User: The target is a DUF465 domain-containing protein from Pseudomonadota: MNEAELRKRLELLRTEHRDLDAAIAALTEAGERTGSADQLQIARLKKRKLRLKDQIAIIEDELLPDIIA
The starting antibody Fv, numbered sequentially along each chain, is: VH: QVHLVQSGSELKKPGASVKVSCKASGYISSRSRIKWVRQAPGQGLEWMGWIKPGSGDPAYAQGFTGRFVFSLDTSVDTAFLEISSLKTEDTGIYYCATNVHSRSGDSRRPHGGMAVWGRGTLVTVSS VL: QSVLTQPPSASGTPGQSVNISCSGSSSDISDVLVYWYQQLPGTAPKLLIYRDDKRPSGVPDRFSGSKSDTSASLAISGLRSEDEADYYCATLDVSPAEWLFGGGTKLTVL

In silico complex, binder last:
């Protein structure tokens, strides 16, 4: 696997992380308007977002020598 | 060149604590993570986790989420591993590692993984 | 939990070629990044191969890595007595985010 393939995987994870941020925000806002937030779904998405953060971090560390060089 | 200089060997009794140091000598990026690897006597290598410089956020491998604490003192470019409530099965060599950086922009190829290792710190826990 | 399996030992004679295998217990190893480390007696590990098949500066081209769907292999050609060491495969997995080491292979050069 080369640098370009790792960067592609990283960008896919970053996009998913941003999409989860948007989804969490939308569910939170909808709950505020209706007075009925789906807290289990929000918690599940936040847990997945934390896993994505770890996945992004391990790839970023691996790519660090390529970026600095 | 980056060198990782680890503290000297330790002899401890069960129930004590130990703090192992890993000083980066030479250039190391403020974004580089310090990785920790254990090797019990006659055994293989075992990944323990890492610590992010700057924020100091540690991440621990499964099995190392209790008595093991990673910390960092950026003022002296030194990472630490502390083991509390020592057990005899904690006996082993503890390595720190990081990836390779070049500040000079020389023609060295980029490296990943654990390209730079300290010499290891032997911790012996014996009653 | 994932386990990386290596043969516990391997041997060869000077000038010969040997391969050291590394396989996952429960997943397709083609989906992870594979690394190889050499540990000479009484020393810290040294990176031989990173990102499946790449050599860092200073590693001779007689060391090579390869990966298939089910296993990875470290090939050592032109064996020398100084190649007698322990060899570890390792994987960088993204899901879950973790490093994992194989159990190690003791190479004897006869």
């Amino acid at each position: 696997m080369n640098e370009a393939e790792l960067r592609k995987r990283l960008e896919l994870l970053r996009t998913e992380h941003r999409d989860l941020d948007a989804a969490i925000a939308a569910l939170t806002e909808a709950g505020e308007r209706t007075g009925s937030a789906d807290q289990l779904q929000i918690a599940r998405l936040k847990k997945r977002k934390l896993r994505l953060k770890d996945q992004i971090a391990i790839i970023e560390d691996e790519l660090l020598p390529d970026i600095i060089a | 060149q980056v060198h990782l200089v680890q503290s000297g060997s330790e002899l401890k009794k069960p129930g004590a604590s130990v703090k192992v140091s890993c000083k980066a000598s030479g250039y190391i990026s403020s974004r580089s993570r310090i990785k920790w690897v254990r090797q019990a006597p006659g055994q293989g290598l075992e990944w323990m986790g890492w610590i992010k410089p700057g924020s100091g956020d540690p991440a621990y491998a499964q099995g190392f989420t209790g008595r093991f604490v990673f910390s960092l003192d950026t003022s002296v470019d030194t990472a630490f591993l502390e083991i509390s409530s020592l057990k005899t099965e904690d006996t082993g060599i503890y390595y720190c590692a990081t990836n390779v950086h070049s500040r000079s922009g020389d023609s060295r190829r980029p490296h990943g993984g654990m390209a730079v290792w300290g010499r290891g710190t032997l911790v012996t826990v014996s009653s | 939990q994932s386990v990386l399996t290596q043969p516990p030992s391997a041997s060869g004679t000077p000038g010969q070629s040997v391969n050291i295998s590394c396989s996952g217990s429960s997943s397709d190893i083609s989906d992870v990044l594979v690394y190889w480390y050499q540990q000479l007696p009484g020393t810290a590990p040294k990176l031989l191969i990173y990102r499946d098949d790449k050599r860092p500066s200073g590693v001779p081209d007689r060391f090579s890595g390869s990966k298939s769907d089910t296993s990875a292999s470290l090939a050592i050609s032109g064996l020398r007595s100084e190649d007698e060491a322990d060899y570890y495969c390792a994987t960088l997995d993204v899901s879950p985010a973790e490093w994992l080491f194989g159990g190690g292979t003791k190479l004897t050069v006869l």

Expert: Every structure and binding outcome here is computed, and nothing is measured.

User: The first trial is VH R31Y with VL D31Q/Y35E/L92P. VH Arg31 grazes target Ile67, and VL Asp31 has no stable partner. VL Tyr35 hydrogen-bonds to and rests against target Glu62, while VL Leu92 lies against Ile58 and Glu62. Could this weaken the interaction?

Expert: Yes, it likely weakens it greatly, and no reliable pose emerges. VL Glu35 would put like charges together at target Glu62, and proline could distort its loop, but neither effect is isolated.

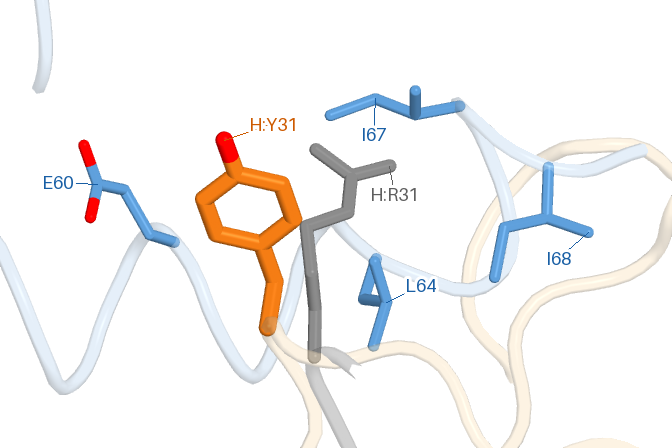
VH R31Y is overlaid on the earlier pose near target Leu64 and Ile67, with the old side chain gray, the new orange and target residues blue. In every panel, a dashed line is a polar contact in that particular model; the description keeps to bonds found in a majority of the models.

User: Does VH R31V/W50H with VL D52F improve affinity? VH Trp50 covers target Ala57 and Ile58, VH Arg31 grazes Ile67, and VL Asp52 brushes Met1.

Expert: No, predicted affinity drops. VH His50 keeps only target Ile58, and neither other new residue finds a steady partner. The smaller ring may cover the helix less well.

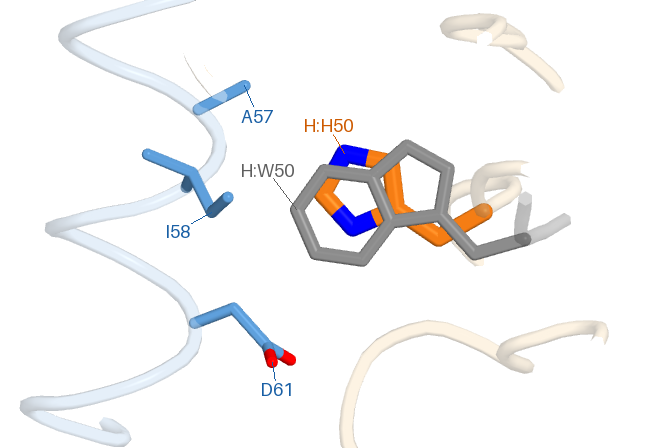
VH W50H is shown with target Ala57, Ile58 and Asp61.

User: VH Asn99 hydrogen-bonds to the backbone of target Asp61. Does VH N99K retain, exceed or fall short of the starting design's binding?

Expert: It is predicted to exceed it and becomes the working design. VH Lys99 bonds to the backbones of target Asp61 and Leu64 and lies against Asp61 and Asp66. A long, positive side chain probably suits this acidic stretch where the helix ends.

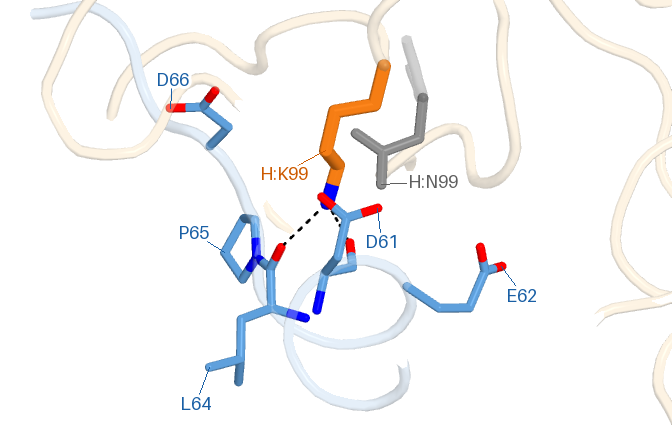
VH N99K is shown with target Asp61, Leu64 and Asp66.

User: VH Lys35 forms a salt bridge with target Asp61, VH Ala59 has no stable contact, and VH Arg103 skims Ile67 and Ile68. Good or bad for binding: VH K35H/A59H/R103I?

Expert: Very bad, by prediction, with no dependable pose. Histidine is shorter than lysine and mostly neutral, so losing the salt bridge is a plausible cause.

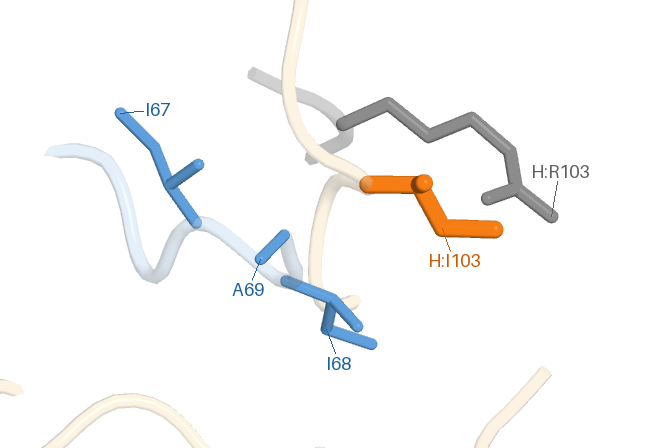
VH R103I is overlaid on the earlier pose near target Ile67 and Ile68.

User: Does VH R31N/K99T with VL A97L leave binding better or worse? VH Arg31 now bonds to the target's Ile67 backbone, VH Lys99 holds the backbone at Asp61 and Leu64, and VL Ala97 nestles against Asp54, Gln55 and Ile58.

Expert: Far worse in the prediction, which cannot place the binder with confidence. Threonine lacks lysine's reach and charge, and leucine may crowd the helix.

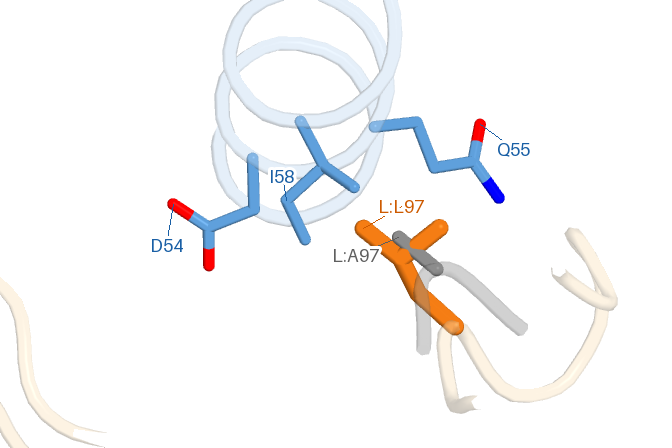
VL A97L is shown with target Asp54, Gln55 and Ile58.

User: VH Arg33 forms a salt bridge with target Asp61, and VH Ser102 pairs its backbone with Asp66 and Ile68. VH Arg103 skims Ile67 and Ile68, and VH Gly112 brushes Glu62. Does VH R33Y/S102Y/R103D/G112R tighten or loosen binding?

Expert: It loosens predicted binding. VH Tyr33 rests on target Ala57 and Asp61, and VH Arg112 bonds to the Glu62 and Leu63 backbones. However, VH Tyr102 and Asp103 make no stable contact, and the backbone pairing with the target's tail disappears, which may explain the decline.

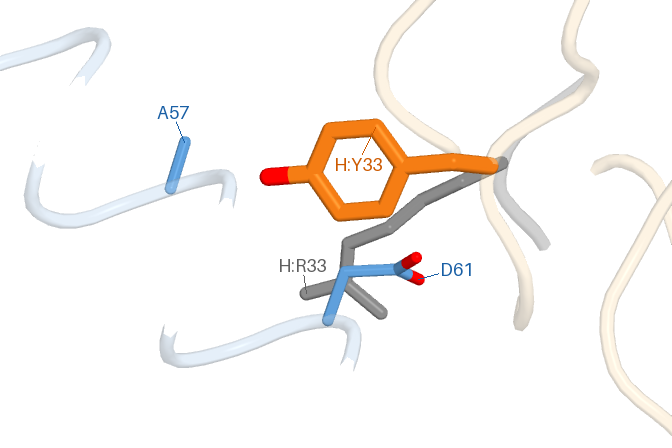
VH R33Y is shown with target Ala57 and Asp61.

User: Could VH S29K/S104G with VL Y35F weaken the interaction? VH Ser29 has no steady partner, VH Ser104 pairs its backbone with target Ile68, and VL Tyr35 bonds to Glu62.

Expert: Unlikely; it should stay similar, and the working design stands. VH Gly104 keeps the backbone bond, VH Lys29 just reaches target Ile68, and VL Phe35 still rests on Glu62. The tyrosine's hydroxyl therefore seems dispensable.

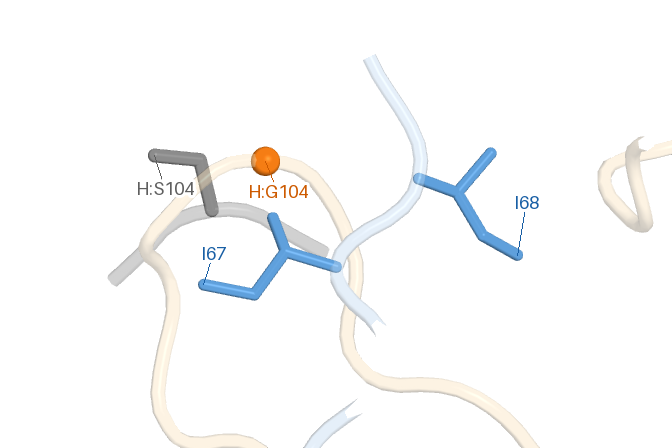
VH S104G is shown with target Ile67 and Ile68.

User: VH His101 bonds to target Asp66 and lies against Ile68. VL Asp93 grazes Ile58, and VL Ser95 now only brushes Arg9 and Gln55. Does VH H101Y with VL D93S/S95D improve affinity?

Expert: Yes, predicted affinity improves, and all three substitutions carry forward. VH Tyr101 bonds to target Asp61 and rests on Asp66, VL Asp95 bonds to and lies against Gln55, and VL Ser93 still grazes Ile58. These new bonds may outweigh the loss of backbone bonds to Ile68 and Gln55.

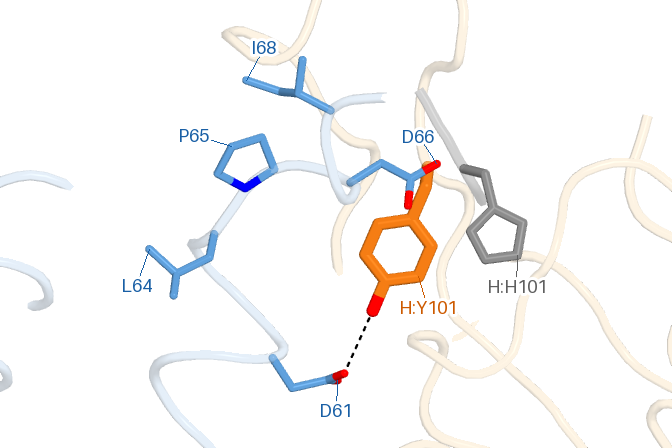
VH H101Y is shown with target Asp61, Asp66 and Ile68.

User: VL Val32 only brushes target Met1. Does VL V32L retain, exceed or fall short of the working design's binding?

Expert: It is expected to retain it, and is not adopted. Leucine makes the same faint contact, probably too peripheral to matter.

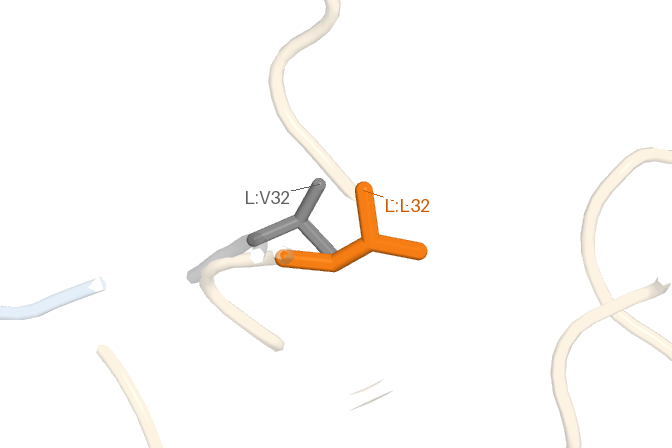
VL V32L is shown with no target residue close enough to draw.

User: VH Ser102 now grazes target Asp66, and VH Gly112 brushes Glu62. VL Leu92 lies against Ile58 and Glu62, and VL Val94 against Arg9, Gln55 and Ile59. Good or bad: VH S102N/G112Y with VL L92I/V94I?

Expert: Neither, by prediction, so the working design stays. Both isoleucines preserve the old contacts, and VH Asn102 skims target Ile67. VH Tyr112 settles on Glu62, but VH Gly113 loses its bond there, perhaps cancelling any gain.

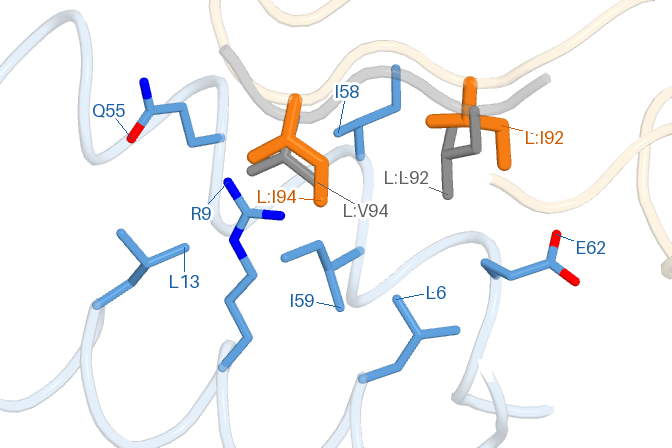
VL L92I/V94I is shown with target Arg9, Ile58, Ile59 and Glu62.

User: Does VH S107L with VL S93M/V94W leave binding better or worse? VH Ser107 has no stable contact, VL Ser93 grazes target Ile58, and VL Val94 sits against Arg9, Gln55 and Ile59.

Expert: Far worse, as modelled. The first two positions gain nothing. VL Trp94 reaches target Leu6, but the bond from VL Asp95 to Gln55 and the salt bridge from VH Asp57 to Lys53 vanish. The bulky ring may shift the binder.

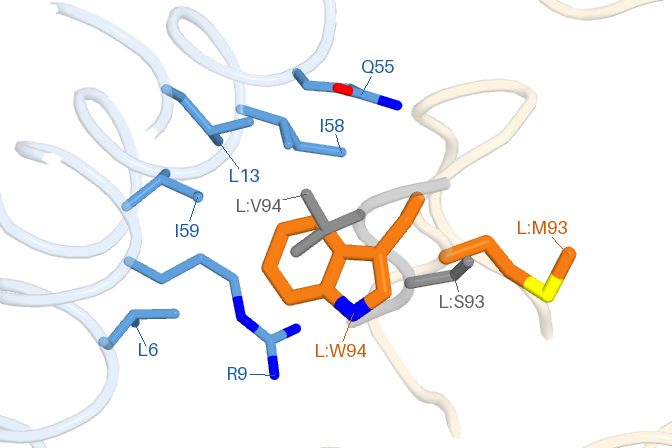
VL S93M/V94W is shown with target Leu6, Arg9, Ile58 and Ile59.

User: VL Val32 brushes target Met1, VL Tyr35 bonds to and rests on Glu62, and VL Asp95 holds Gln55. Does VL V32P/Y35Q/D95N tighten or loosen binding?

Expert: It loosens it, judging by the prediction. VL Pro32 grazes target Leu6, and VL Asn95 leaves Gln55 to skim the target's Arg51. VL Gln35 still bonds to Glu62 but no longer rests on it, and VL Arg51 loses its salt bridge there. A weaker hold on Glu62 and Gln55 may be responsible.

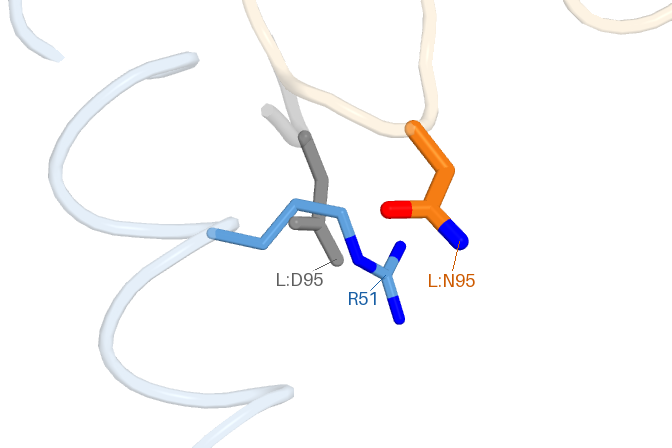
VL D95N is shown near target Arg51, with the old binder overlaid on the new pose.

User: Could VL V94L alone weaken the interaction? The valine sits against target Arg9, Gln55 and Ile59.

Expert: Yes, it likely does. Leucine keeps target Arg9 and Ile59 and bonds to Gln55 through its backbone, but VL Asp95 loses Gln55 and VL Ala97 loses Ile58. Since isoleucine appears tolerated, branching close to the backbone may be what fits here.

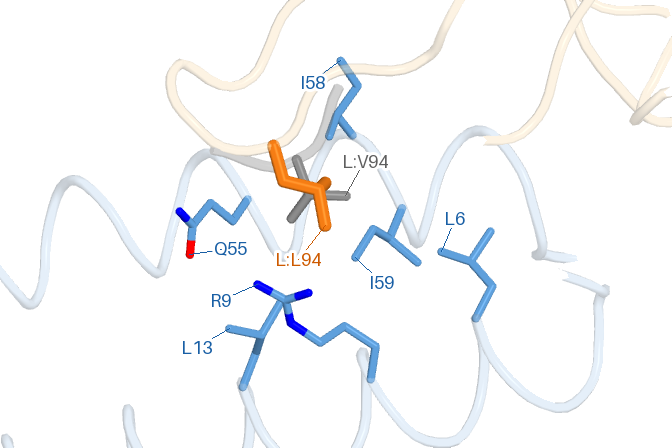
VL V94L is shown with target Arg9, Gln55, Ile58 and Ile59.

User: VH Arg33 rests on target Asp61, VL Val32 brushes Met1, and VH Ser32 and VL Asp28 lack steady partners. Does VH S32Y/R33Y with VL D28S/V32L improve affinity?

Expert: Yes, predicted affinity improves, making this the working design. VH Tyr32 lies against target Asp66 and Ile68, and VH Tyr33 covers Ala57 and Asp61, while the VL substitutions add no direct contact. The added aromatic surface probably helps, though VH R33Y also appears in an earlier losing trial and cannot be credited alone.

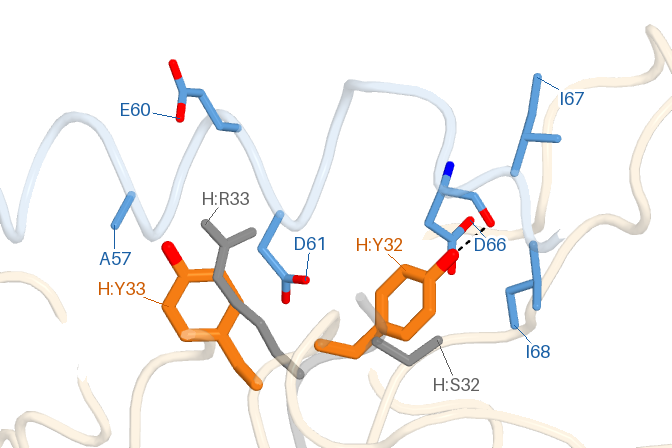
VH S32Y/R33Y is shown with target Ala57, Asp61, Asp66 and Ile68.

User: VH Tyr32 lies against target Asp66 and Ile68, and VH Gly112 brushes Glu62. VL Asp95 holds Gln55, and VL Ala97 nestles against Asp54, Gln55 and Ile58. Does VH Y32F/G112D with VL D95E/A97N retain, exceed or fall short of the working design's binding?

Expert: It is predicted to fall far short, with no trustworthy pose. VH Asp112 may repel target Glu62, and VL Asn97 may crowd the helix, but the effects cannot be separated.

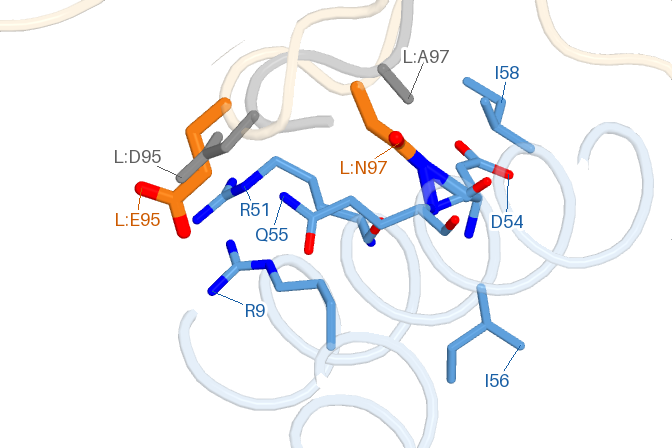
VL D95E/A97N is shown with target Asp54, Gln55 and Ile58.

User: Which design is best overall, and what does this target want?

Expert: The best carries VH S32Y/R33Y/N99K/H101Y and VL D28S/V32L/D93S/S95D. It is predicted to bind far better than the start, with moderate confidence in its interface: VH: QVHLVQSGSELKKPGASVKVSCKASGYISSRYYIKWVRQAPGQGLEWMGWIKPGSGDPAYAQGFTGRFVFSLDTSVDTAFLEISSLKTEDTGIYYCATKVYSRSGDSRRPHGGMAVWGRGTLVTVSS VL: QSVLTQPPSASGTPGQSVNISCSGSSSSISDLLVYWYQQLPGTAPKLLIYRDDKRPSGVPDRFSGSKSDTSASLAISGLRSEDEADYYCATLSVDPAEWLFGGGTKLTVL

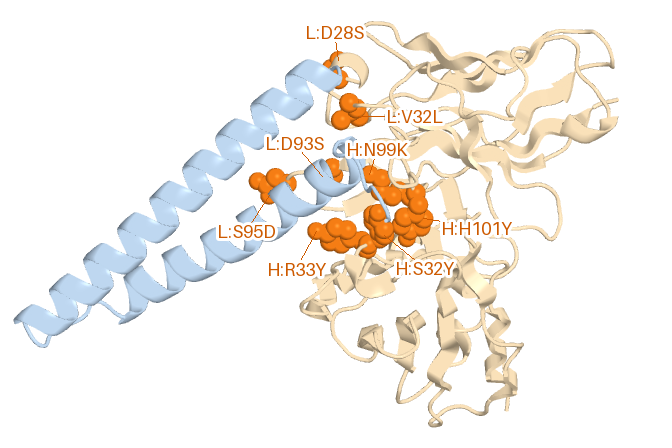
The final complex shows the target in pale blue, the binder in pale orange and changed side chains as orange spheres.

The predictions favor positive side chains around the target's acidic helix end: VH Lys35 and Lys99 at Asp61, and VL Arg51 at Glu62. They favor aromatics at VH 33 and 50 along the helix, VH 32 and 101 against the tail's Asp66 and Ile68, and VL 35 against Glu62. Near target Gln55, Ile58 and Ile59, they favor leucine or isoleucine at VL 92, valine or isoleucine at VL 94, aspartate at VL 95 and a small residue at VL 97.

They argue against leucine or tryptophan at VL 94, acids facing target Glu62, shortening either VH lysine and enlarging VL Ala97. Only VH N99K and VL V94L shift predicted binding on their own, so the other preferences are more tentative.